# Side-chain replacements in a nanobody against a phosphoribosyltransferase

Target, a phosphoribosyltransferase from Spirochaetota: MKMLEDIKARIREIAFPEIDLIVGIARGGIIPAAMLAGFLKKDLDFIWFQYRNDLHQVVFDSPLCVKLPEKPLSGKKILLVEDRVKTGSTLLKAKEELEKKGGKIISLAVNGKADISLFDENCFPFPWIMNERI

Starting nanobody, numbered sequentially: QVQLVESGGGLVQPGGSLRLSCAASGFTGEIYITGWYRQAPGKQRELVARFVLSLLSEYADSVKGRFTISGDNAKNTVYLQMNSLKPEDTAVYYCNAIFFPEDSDDDPYEYWGQGTQVTVSS

Predicted structure:
């Protein structure tokens, strides 16, 4: 089990490359991306995929609408943040979309394989799940 | 069904203040990202302020130091305190929220309020 301070300690240990923008992959990447944006004092944005159209019909072959970051991406060094990477497919898809817009992607996983991995272990619960109520 | 209801708009003199409210209802899940956008006549809608679960607040450069976004989780309400208002702040202000359904099989949805008019004029 990882406490929030264990995550923060790991972040402090990383020698981060030069970053212009942090992009979290919703939903799980939102909180760690916000923590990193605060720690690194960098701009924050998000990416997520919609598999349904405006009529709530599921389109299984590909997402109809990728909600891209609103901030300019071209030429930016982007830290792309996901909470858990198991197969890597979501991370890869997000990376490809941001690269189409000219971003230079460095990936980070809280747990799992990425360019930067805070942990790469068996599945463990994230401490922020218990505090995330609206 | 999810609803976002804005209130608090109106006519105010330059230098004045307004407080906009956005109350969310009709959802089963968590709101991760909320924000305020504005659209002046003949212009594209622009981000004014964004609020990420009380962890981070972001502002457009044109409103930094004058506007403050805040939230009340008990009321599922997000506020925009607008101080030192200028004629160029005149616009329809829209509340925006991203909802993540409790059922993980459902996609997240972006919802918009109806808009509330803010007019800054002598």
């Amino acid at each position: 089990m990882k406490m929030l301070e264990d995550i923060k300690a790991r972040i402090r240990e990383i020698a981060f490359p030069e970053i212009d923008l942090i992009v979290g992959i919703a939903r799980g990447g939102i909180i760690p991306a916000a923590m990193l944006a605060g720690f690194l004092k960098k701009d924050l944005d998000f990416i997520w995929f919609q598999y349904r159209n405006d009529l709530h019909q599921v389109v299984f072959d590909s997402p109809l609408c990728v909600k891209l970051p609103e901030k300019p991406l071209s030429g930016k060094k982007i830290l792309l943040v996901e909470d858990r990477v198991k197969t890597g497919s979501t991370l890869l898809k997000a990376k490809e979309e941001l690269e189409k817009k000219g971003g230079k992607i460095i990936s980070l996983a809280v747990n799992g394989k990425a360019d930067i991995s805070l942990f790469d272990e068996n599945c463990f619960p994230f401490p922020w799940i218990m505090n995330e109520r609206i | 069904q999810v609803q976002l209801v804005e209130s608090g708009g109106g006519l105010v003199q330059p230098g004045g203040s307004l407080r906009l409210s956005c109350a969310a209802s009709g959802f089963t899940g968590e709101i991760y990202i909320t924000g305020w956008y504005r659209q002046a006549p003949g212009k594209q809608r622009e981000l004014v302020a964004r609020f990420v679960l009380s962890l981070l607040s972001e502002y457009a450069d044109s409103v930094k130091g004058r506007f403050t976004i805040s939230g009340d989780n008990a009321k599922n309400t997000v506020y925009l305190q607008m101080n030192s208002l200028k004629p160029e702040d005149t616009a329809v202000y829209y509340c925006n929220a991203i909802f993540f359904p409790e059922d993980s099989d459902d996609d997240p949805y972006e919802y918009w309020g109806q808009g509330t008019q803010v007019t800054v004029s002598s």

Every structure and outcome here is a model's prediction, not a laboratory measurement.

## I33F/E58N/P108A

Is the I33F/E58N/P108A mutant predicted to attach better than the starting binder?

Result: Yes, it is predicted to attach better, and becomes the baseline.

The starting binder has no reliable placement. Now its CDR1 Phe33 nestles against target Ala26, Ile30, Phe46 and Trp48, a hydrophobic patch suited to an aromatic ring. In CDR3, Ala108, which has the backbone NH that proline lacks, forms backbone hydrogen bonds with target Phe49 and Tyr51. CDR2 Asn58 only grazes the target. The replacements' separate contributions are unknown.

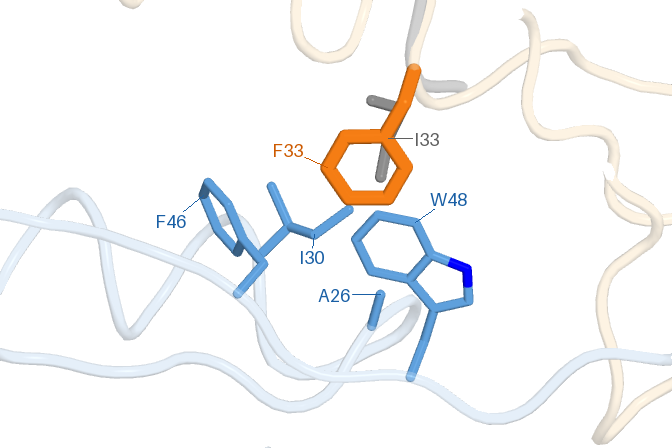
I33F near target Ala26, Ile30, Phe46 and Trp48, with the old binder laid onto the new pose (old side chain gray, new orange, target residues blue). Here and below, any dashes link polar atoms that lie close in one sampled model; a bond that most other predictions lack is treated as absent in the text.

## F33L/R50A/P101Y

If we introduce F33L/R50A/P101Y, should we expect improvement?

Result: No, expect a decline.

The model cannot place this mutant reliably. Leucine removes the binder's ring from the hydrophobic patch, and alanine cannot make the salt bridges from CDR2 Arg50 to target Asp45 and Glu70. Either loss could matter, as could replacing CDR3 Pro101, which only brushes target Arg27.

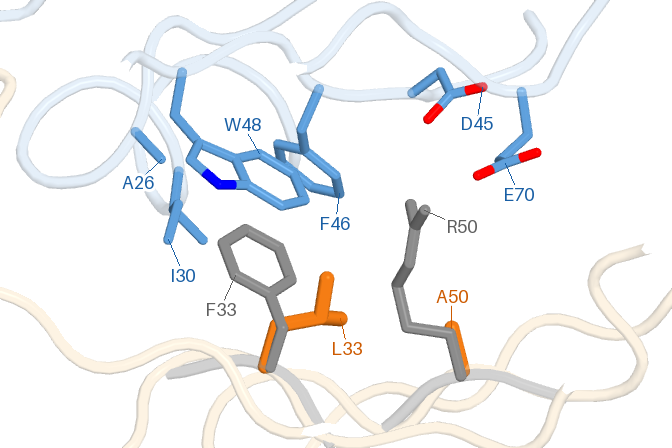
F33L/R50A laid onto the earlier pose, near target Ile30, Asp45, Phe46, Trp48 and Glu70.

## F33Y/F100V

Would you expect F33Y/F100V to destabilise the complex?

Result: Yes, it is predicted to be greatly destabilised.

No dependable pose emerges. Tyrosine adds a hydroxyl to the binder's ring at 33, possibly unwelcome in nonpolar surroundings. Valine shortens CDR3 Phe100, which rests against target Ala26 and Arg27 in the baseline.

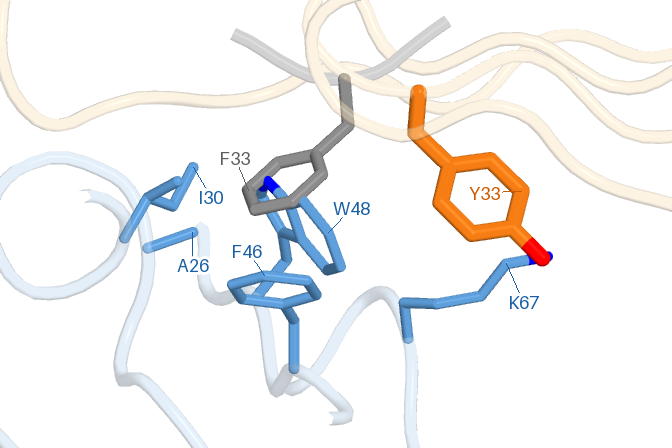
F33Y with target Ala26, Ile30, Phe46, Trp48 and Lys67.

## I98R/F100W/P101I/A108P

Does I98R/F100W/P101I/A108P compromise predicted binding?

Result: Yes, predicted binding is severely compromised.

This CDR3 mutant has no trustworthy placement. Arginine brings a charge where binder Ile98 lies against target Trp48, tryptophan enlarges the ring at 100, and the proline changes at 101 and 108 may reshape the loop. No single cause can be picked out.

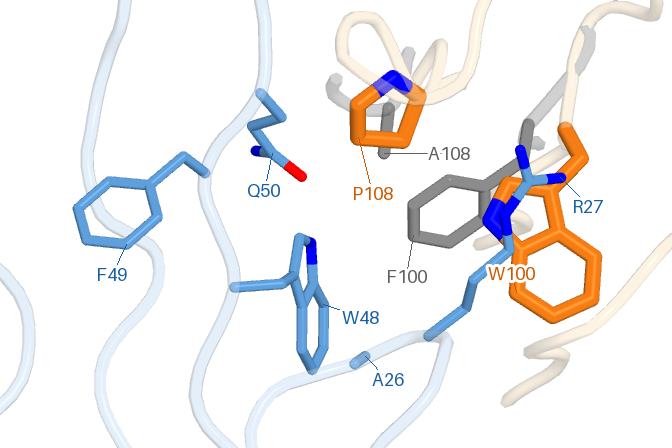
A108P and F100W laid onto the earlier pose, near target Ala26, Arg27, Trp48, Phe49 and Gln50.

## Y32L/A108Y/E110Q

Is Y32L/A108Y/E110Q predicted to help the binder attach?

Result: No, it is predicted to attach far less well.

In the baseline, CDR1 Tyr32 leans on target Arg27 and Ile30, while CDR3 Glu110 hydrogen-bonds to target Gln50 and pairs with Lys67. The mutant gives up that ring and that charge, and adds bulk at binder position 108. Any of these might explain why its pose is uncertain.

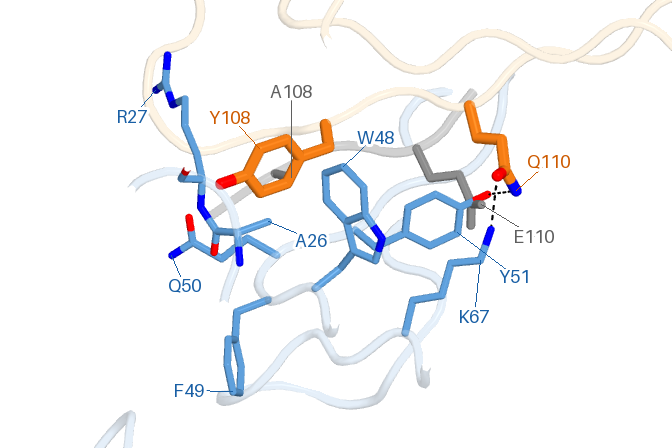
A108Y and E110Q with target Trp48, Phe49, Gln50, Tyr51 and Lys67.

## N58W/F100E/E110F

Should we expect N58W/F100E/E110F to improve the binder?

Result: No, expect a steep decline.

The model finds no convincing arrangement. The binder again loses Glu110's salt bridge to target Lys67. Glutamate at 100 could in principle pair with target Arg27, but sacrifices the ring's packing. Tryptophan adds bulk where binder Asn58 skims target Leu44 and Phe46.

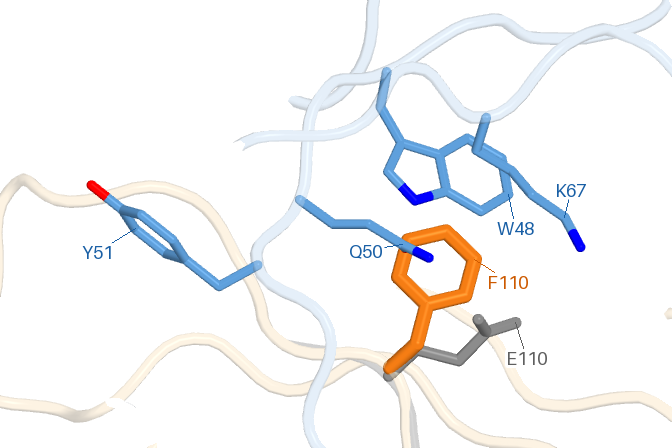
E110F laid onto the earlier pose, near target Trp48, Gln50, Tyr51 and Lys67.

## F33V/T34M/A108P

Is F33V/T34M/A108P likely to destabilise the complex?

Result: Yes, it is likely to be strongly destabilised.

The mutant lacks a reliable pose. Valine is probably too short to cover the patch beneath binder Phe33, and Pro108 cannot donate a backbone hydrogen bond. Binder Thr34 has no lasting target contact, so the contacts say little about its replacement.

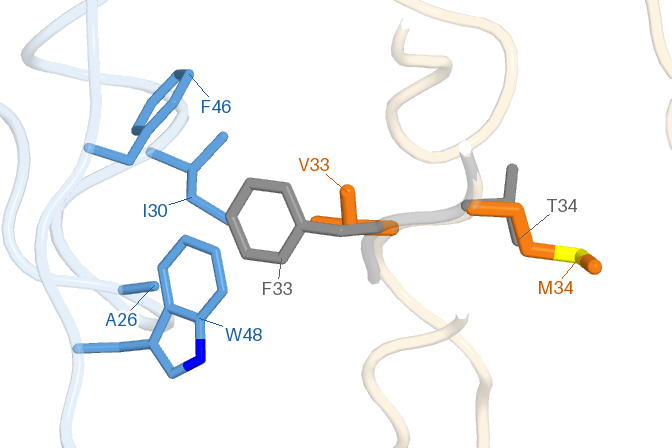
F33V and T34M laid onto the earlier pose, near target Ala26, Ile30, Phe46 and Trp48.

## R50K/L56G/D106E/Y109I

Is R50K/L56G/D106E/Y109I expected to compromise binding?

Result: Yes, predicted binding suffers badly.

Placement is again uncertain. Lysine keeps binder Arg50's charge but lacks the broad guanidinium group that spans target Asp45 and Glu70. Isoleucine removes the CDR3 Tyr109 ring from target Tyr51. Binder Leu56 and Asp106 make only glancing contacts, though replacing them could alter their loops.

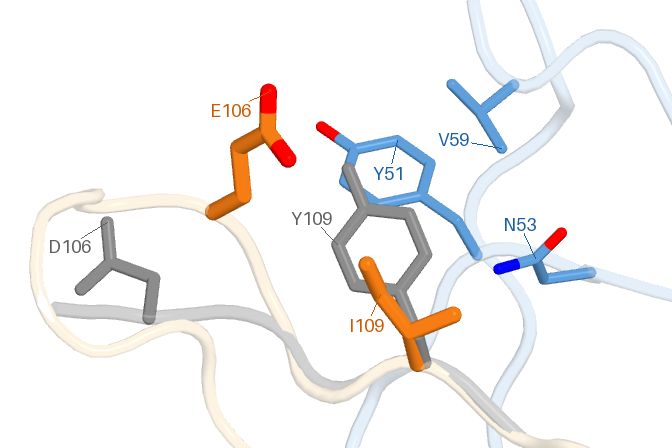
Y109I and D106E laid onto the earlier pose, near target Tyr51, Asn53 and Val59.

## Y32D

Does the model predict better attachment after Y32D?

Result: Yes, predicted attachment is better, and this mutant becomes the baseline.

Binder Tyr32 lies against target Arg27 and Ile30. Aspartate gives up Ile30 but adds a salt bridge to Arg27, the likely source of the gain. The pose also shifts: binder Phe33 loses target Ala26, and binder Lys64 comes near the like-charged target Lys71.

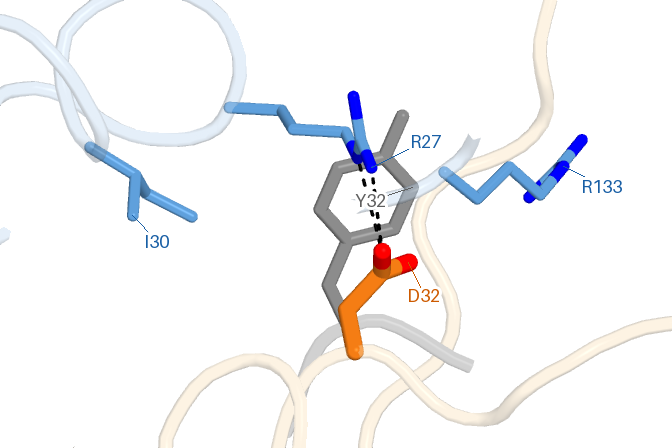
Y32D with target Arg27, Ile30 and Arg133.

## R50K/L56I/F99P

With R50K/L56I/F99P, should we expect a better binder?

Result: No, expect a large decline.

No credible pose remains. Lysine may again be a poor substitute for binder Arg50 beside the target's acidic pair. However, proline also removes CDR3 Phe99's contact with target Arg133 and constrains the backbone. Binder Leu56 has only a light contact to lose.

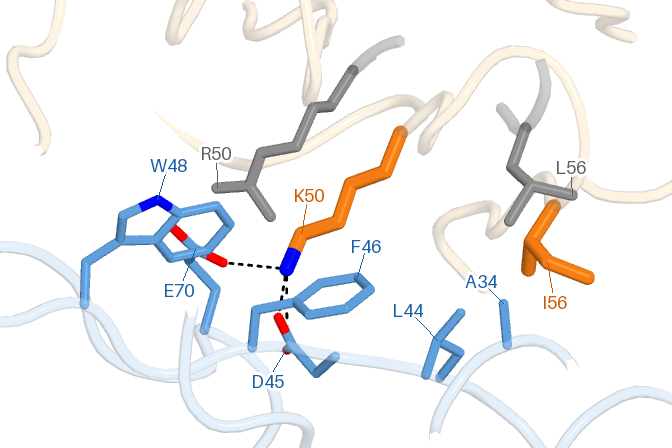
R50K and L56I with target Ala34, Leu44, Asp45, Phe46 and Glu70.

## F100Y/S104D

Would you expect F100Y/S104D to destabilise the complex?

Result: No, it is likely stabilised, and both replacements enter the baseline.

Binder Phe100 touches target Ala26, Arg27, Trp48 and Arg133, whereas Tyr100 keeps only Arg27. Neither serine nor aspartate at binder position 104 holds a steady contact, so local contacts do not explain the gain. The shifted pose may: binder Lys64 leaves target Lys71 for a salt bridge with Asp43, and binder Leu56 settles against target Ala34.

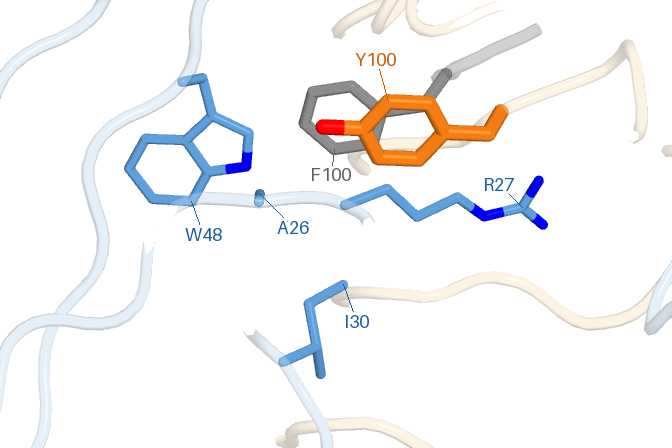
F100Y with target Ala26, Arg27, Ile30 and Trp48.

## A108P

Does A108P alone compromise predicted binding?

Result: Yes, predicted binding is compromised.

Binder Ala108 now forms backbone hydrogen bonds with target Gln50 and Arg52. Proline lies against target Trp48, Phe49 and Gln50 and keeps a bond to Gln50, but loses Arg52. The pose shifts, and binder Phe33 loses target Ile30 and Phe46. In this setting, proline's added packing apparently fails to repay those losses.

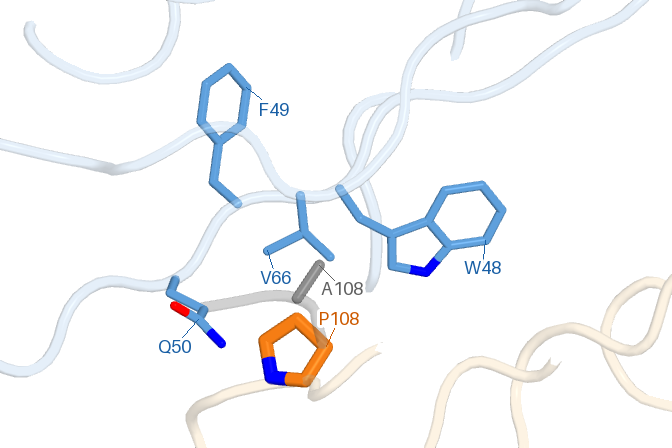
A108P near target Trp48, Phe49, Gln50 and Val66, with the old binder laid onto the new pose.

## D32E/F33M/Y100F

Is the D32E/F33M/Y100F mutant predicted to attach better?

Result: No, it is predicted to attach much less well.

Binder Glu32 keeps the salt bridge to target Arg27, Met33 covers the hydrophobic patch except Ala26, and Phe100 regains target Ala26 and Trp48. These contacts hardly explain so large a drop. Flexible methionine may fit less snugly than a ring, and the shifted pose breaks binder Lys64's pairing with target Asp43.

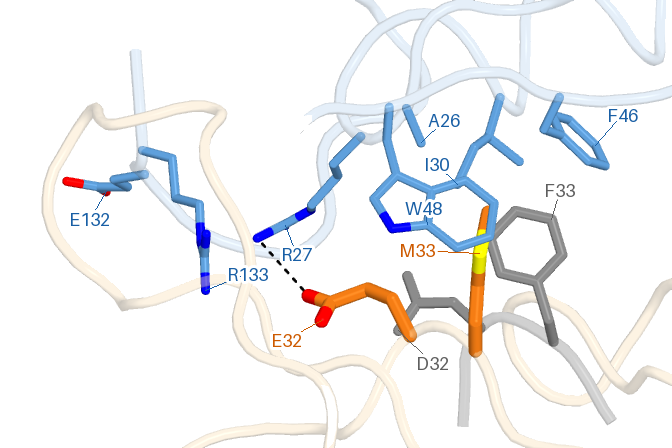
F33M and D32E with target Ala26, Arg27, Ile30, Phe46 and Trp48.

## E30R/D32Y/S54F

If we introduce E30R/D32Y/S54F, should we expect improvement?

Result: Yes, improvement is expected, and this mutant becomes the baseline.

Binder Tyr32 trades aspartate's salt bridge for a hydrogen bond to target Arg27 and packing against Arg27 and Ile30. Binder Arg30 just reaches target Glu132, and CDR2 Phe54 makes no steady contact. As the pose shifts, binder Tyr37 hydrogen-bonds to target Lys67, and binder Asp105 pairs with target Arg52. Since aspartate earlier beat tyrosine at 32, the preference may depend on the surrounding residues, or the other replacements may supply the gain.

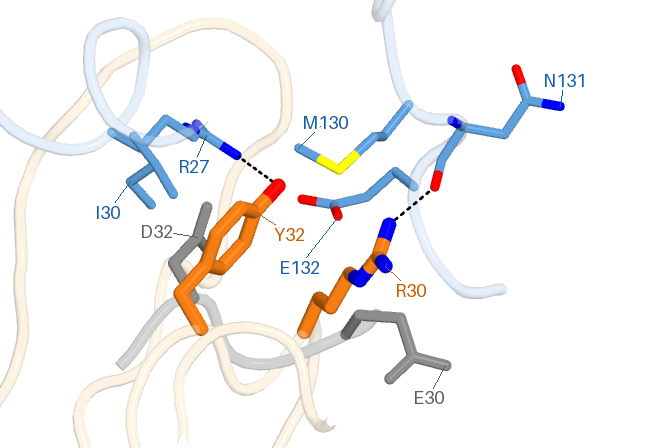
D32Y and E30R with target Arg27, Ile30 and Glu132.

## L55I/E102S/D105N/A108P

Is L55I/E102S/D105N/A108P likely to destabilise the complex?

Result: No, it is likely stabilised, and all these replacements join the baseline.

Binder Ser102 and Asn105 retain backbone hydrogen bonds with target Arg27. Asn105 exchanges a salt bridge with target Arg52 for a hydrogen bond and packing, and binder Asp104 gains a backbone bond to that arginine. Binder Pro108 keeps target Trp48 but loses alanine's hydrogen bonds, while Ile55 has no steady contact. Proline hurt on its own earlier, so the altered CDR3 may accommodate it better or simply offset its cost.

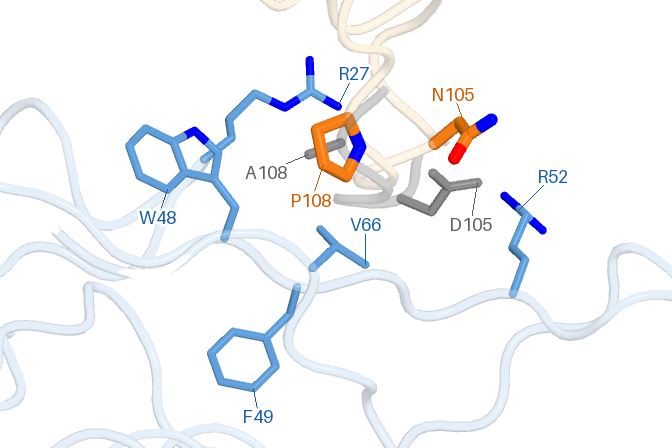
A108P and D105N with target Arg27, Trp48, Phe49 and Arg52.

## F33W/R50K/S102G/P108V

Is F33W/R50K/S102G/P108V expected to compromise binding?

Result: Yes, predicted binding is heavily compromised.

The model loses any dependable placement. Tryptophan may be too large for binder Phe33's site, and lysine may pair less well than Arg50 with target Asp45. Glycine and valine could loosen CDR3 where it meets target Arg27 and Trp48.

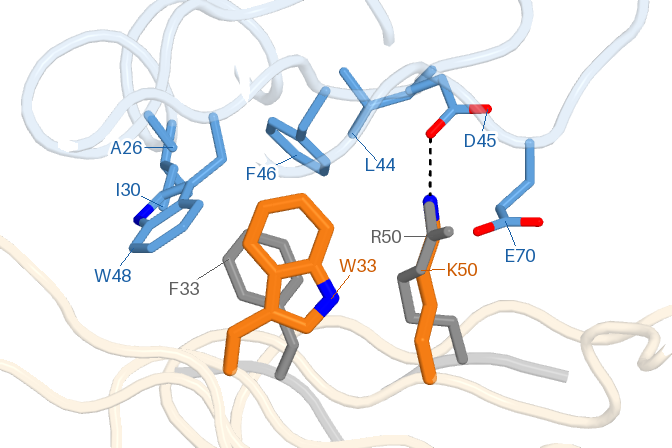
F33W and R50K with target Ile30, Asp45, Phe46, Trp48 and Glu70.

## What the predictions favor

The best design is the baseline formed by L55I/E102S/D105N/A108P, with a confidently modelled interface and far better predicted binding than the start.

Its sequence: QVQLVESGGGLVQPGGSLRLSCAASGFTGRIYFTGWYRQAPGKQRELVARFVLFILSNYADSVKGRFTISGDNAKNTVYLQMNSLKPEDTAVYYCNAIFYPSDDNDDPYEYWGQGTQVTVSS

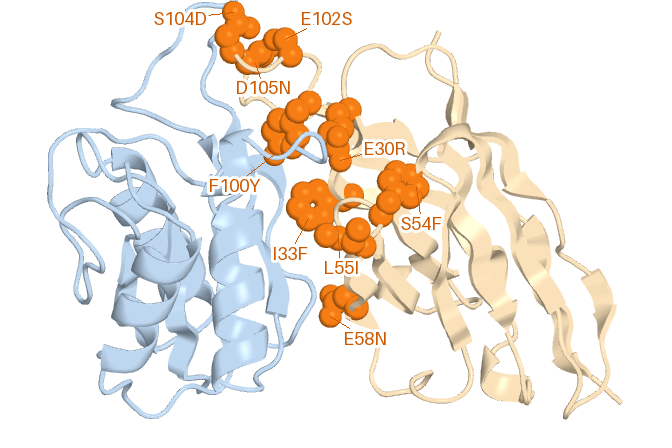
The final complex, with the target pale blue, the binder pale orange and side chains that differ from the start as orange spheres.

The predictions favor phenylalanine at binder position 33, against target Ala26, Ile30, Phe46 and Trp48, with hydrophobic support from binder Val52, Leu53 and Ile98. They also favor complementary charges: binder Arg50 opposite target Asp45, and binder Glu110 opposite target Lys67. Framework Tyr37 adds hydrogen bonds to target Lys67 and Glu70.

Target Arg27 and Arg52 appear to want polar partners, supplied by CDR3 residues 102 to 107 through backbone and side-chain hydrogen bonds and Asp106's salt bridge to Arg27. Binder Tyr32 and Tyr100 lay their rings against that same arginine. The choice between tyrosine and aspartate at binder position 32, or alanine and proline at 108, seems to depend on context.

The predictions argue against replacing binder Phe33, Arg50 or Glu110, even with similar residues, and against giving up the ring at 100. Every such mutant fared worse, although each carried other replacements too.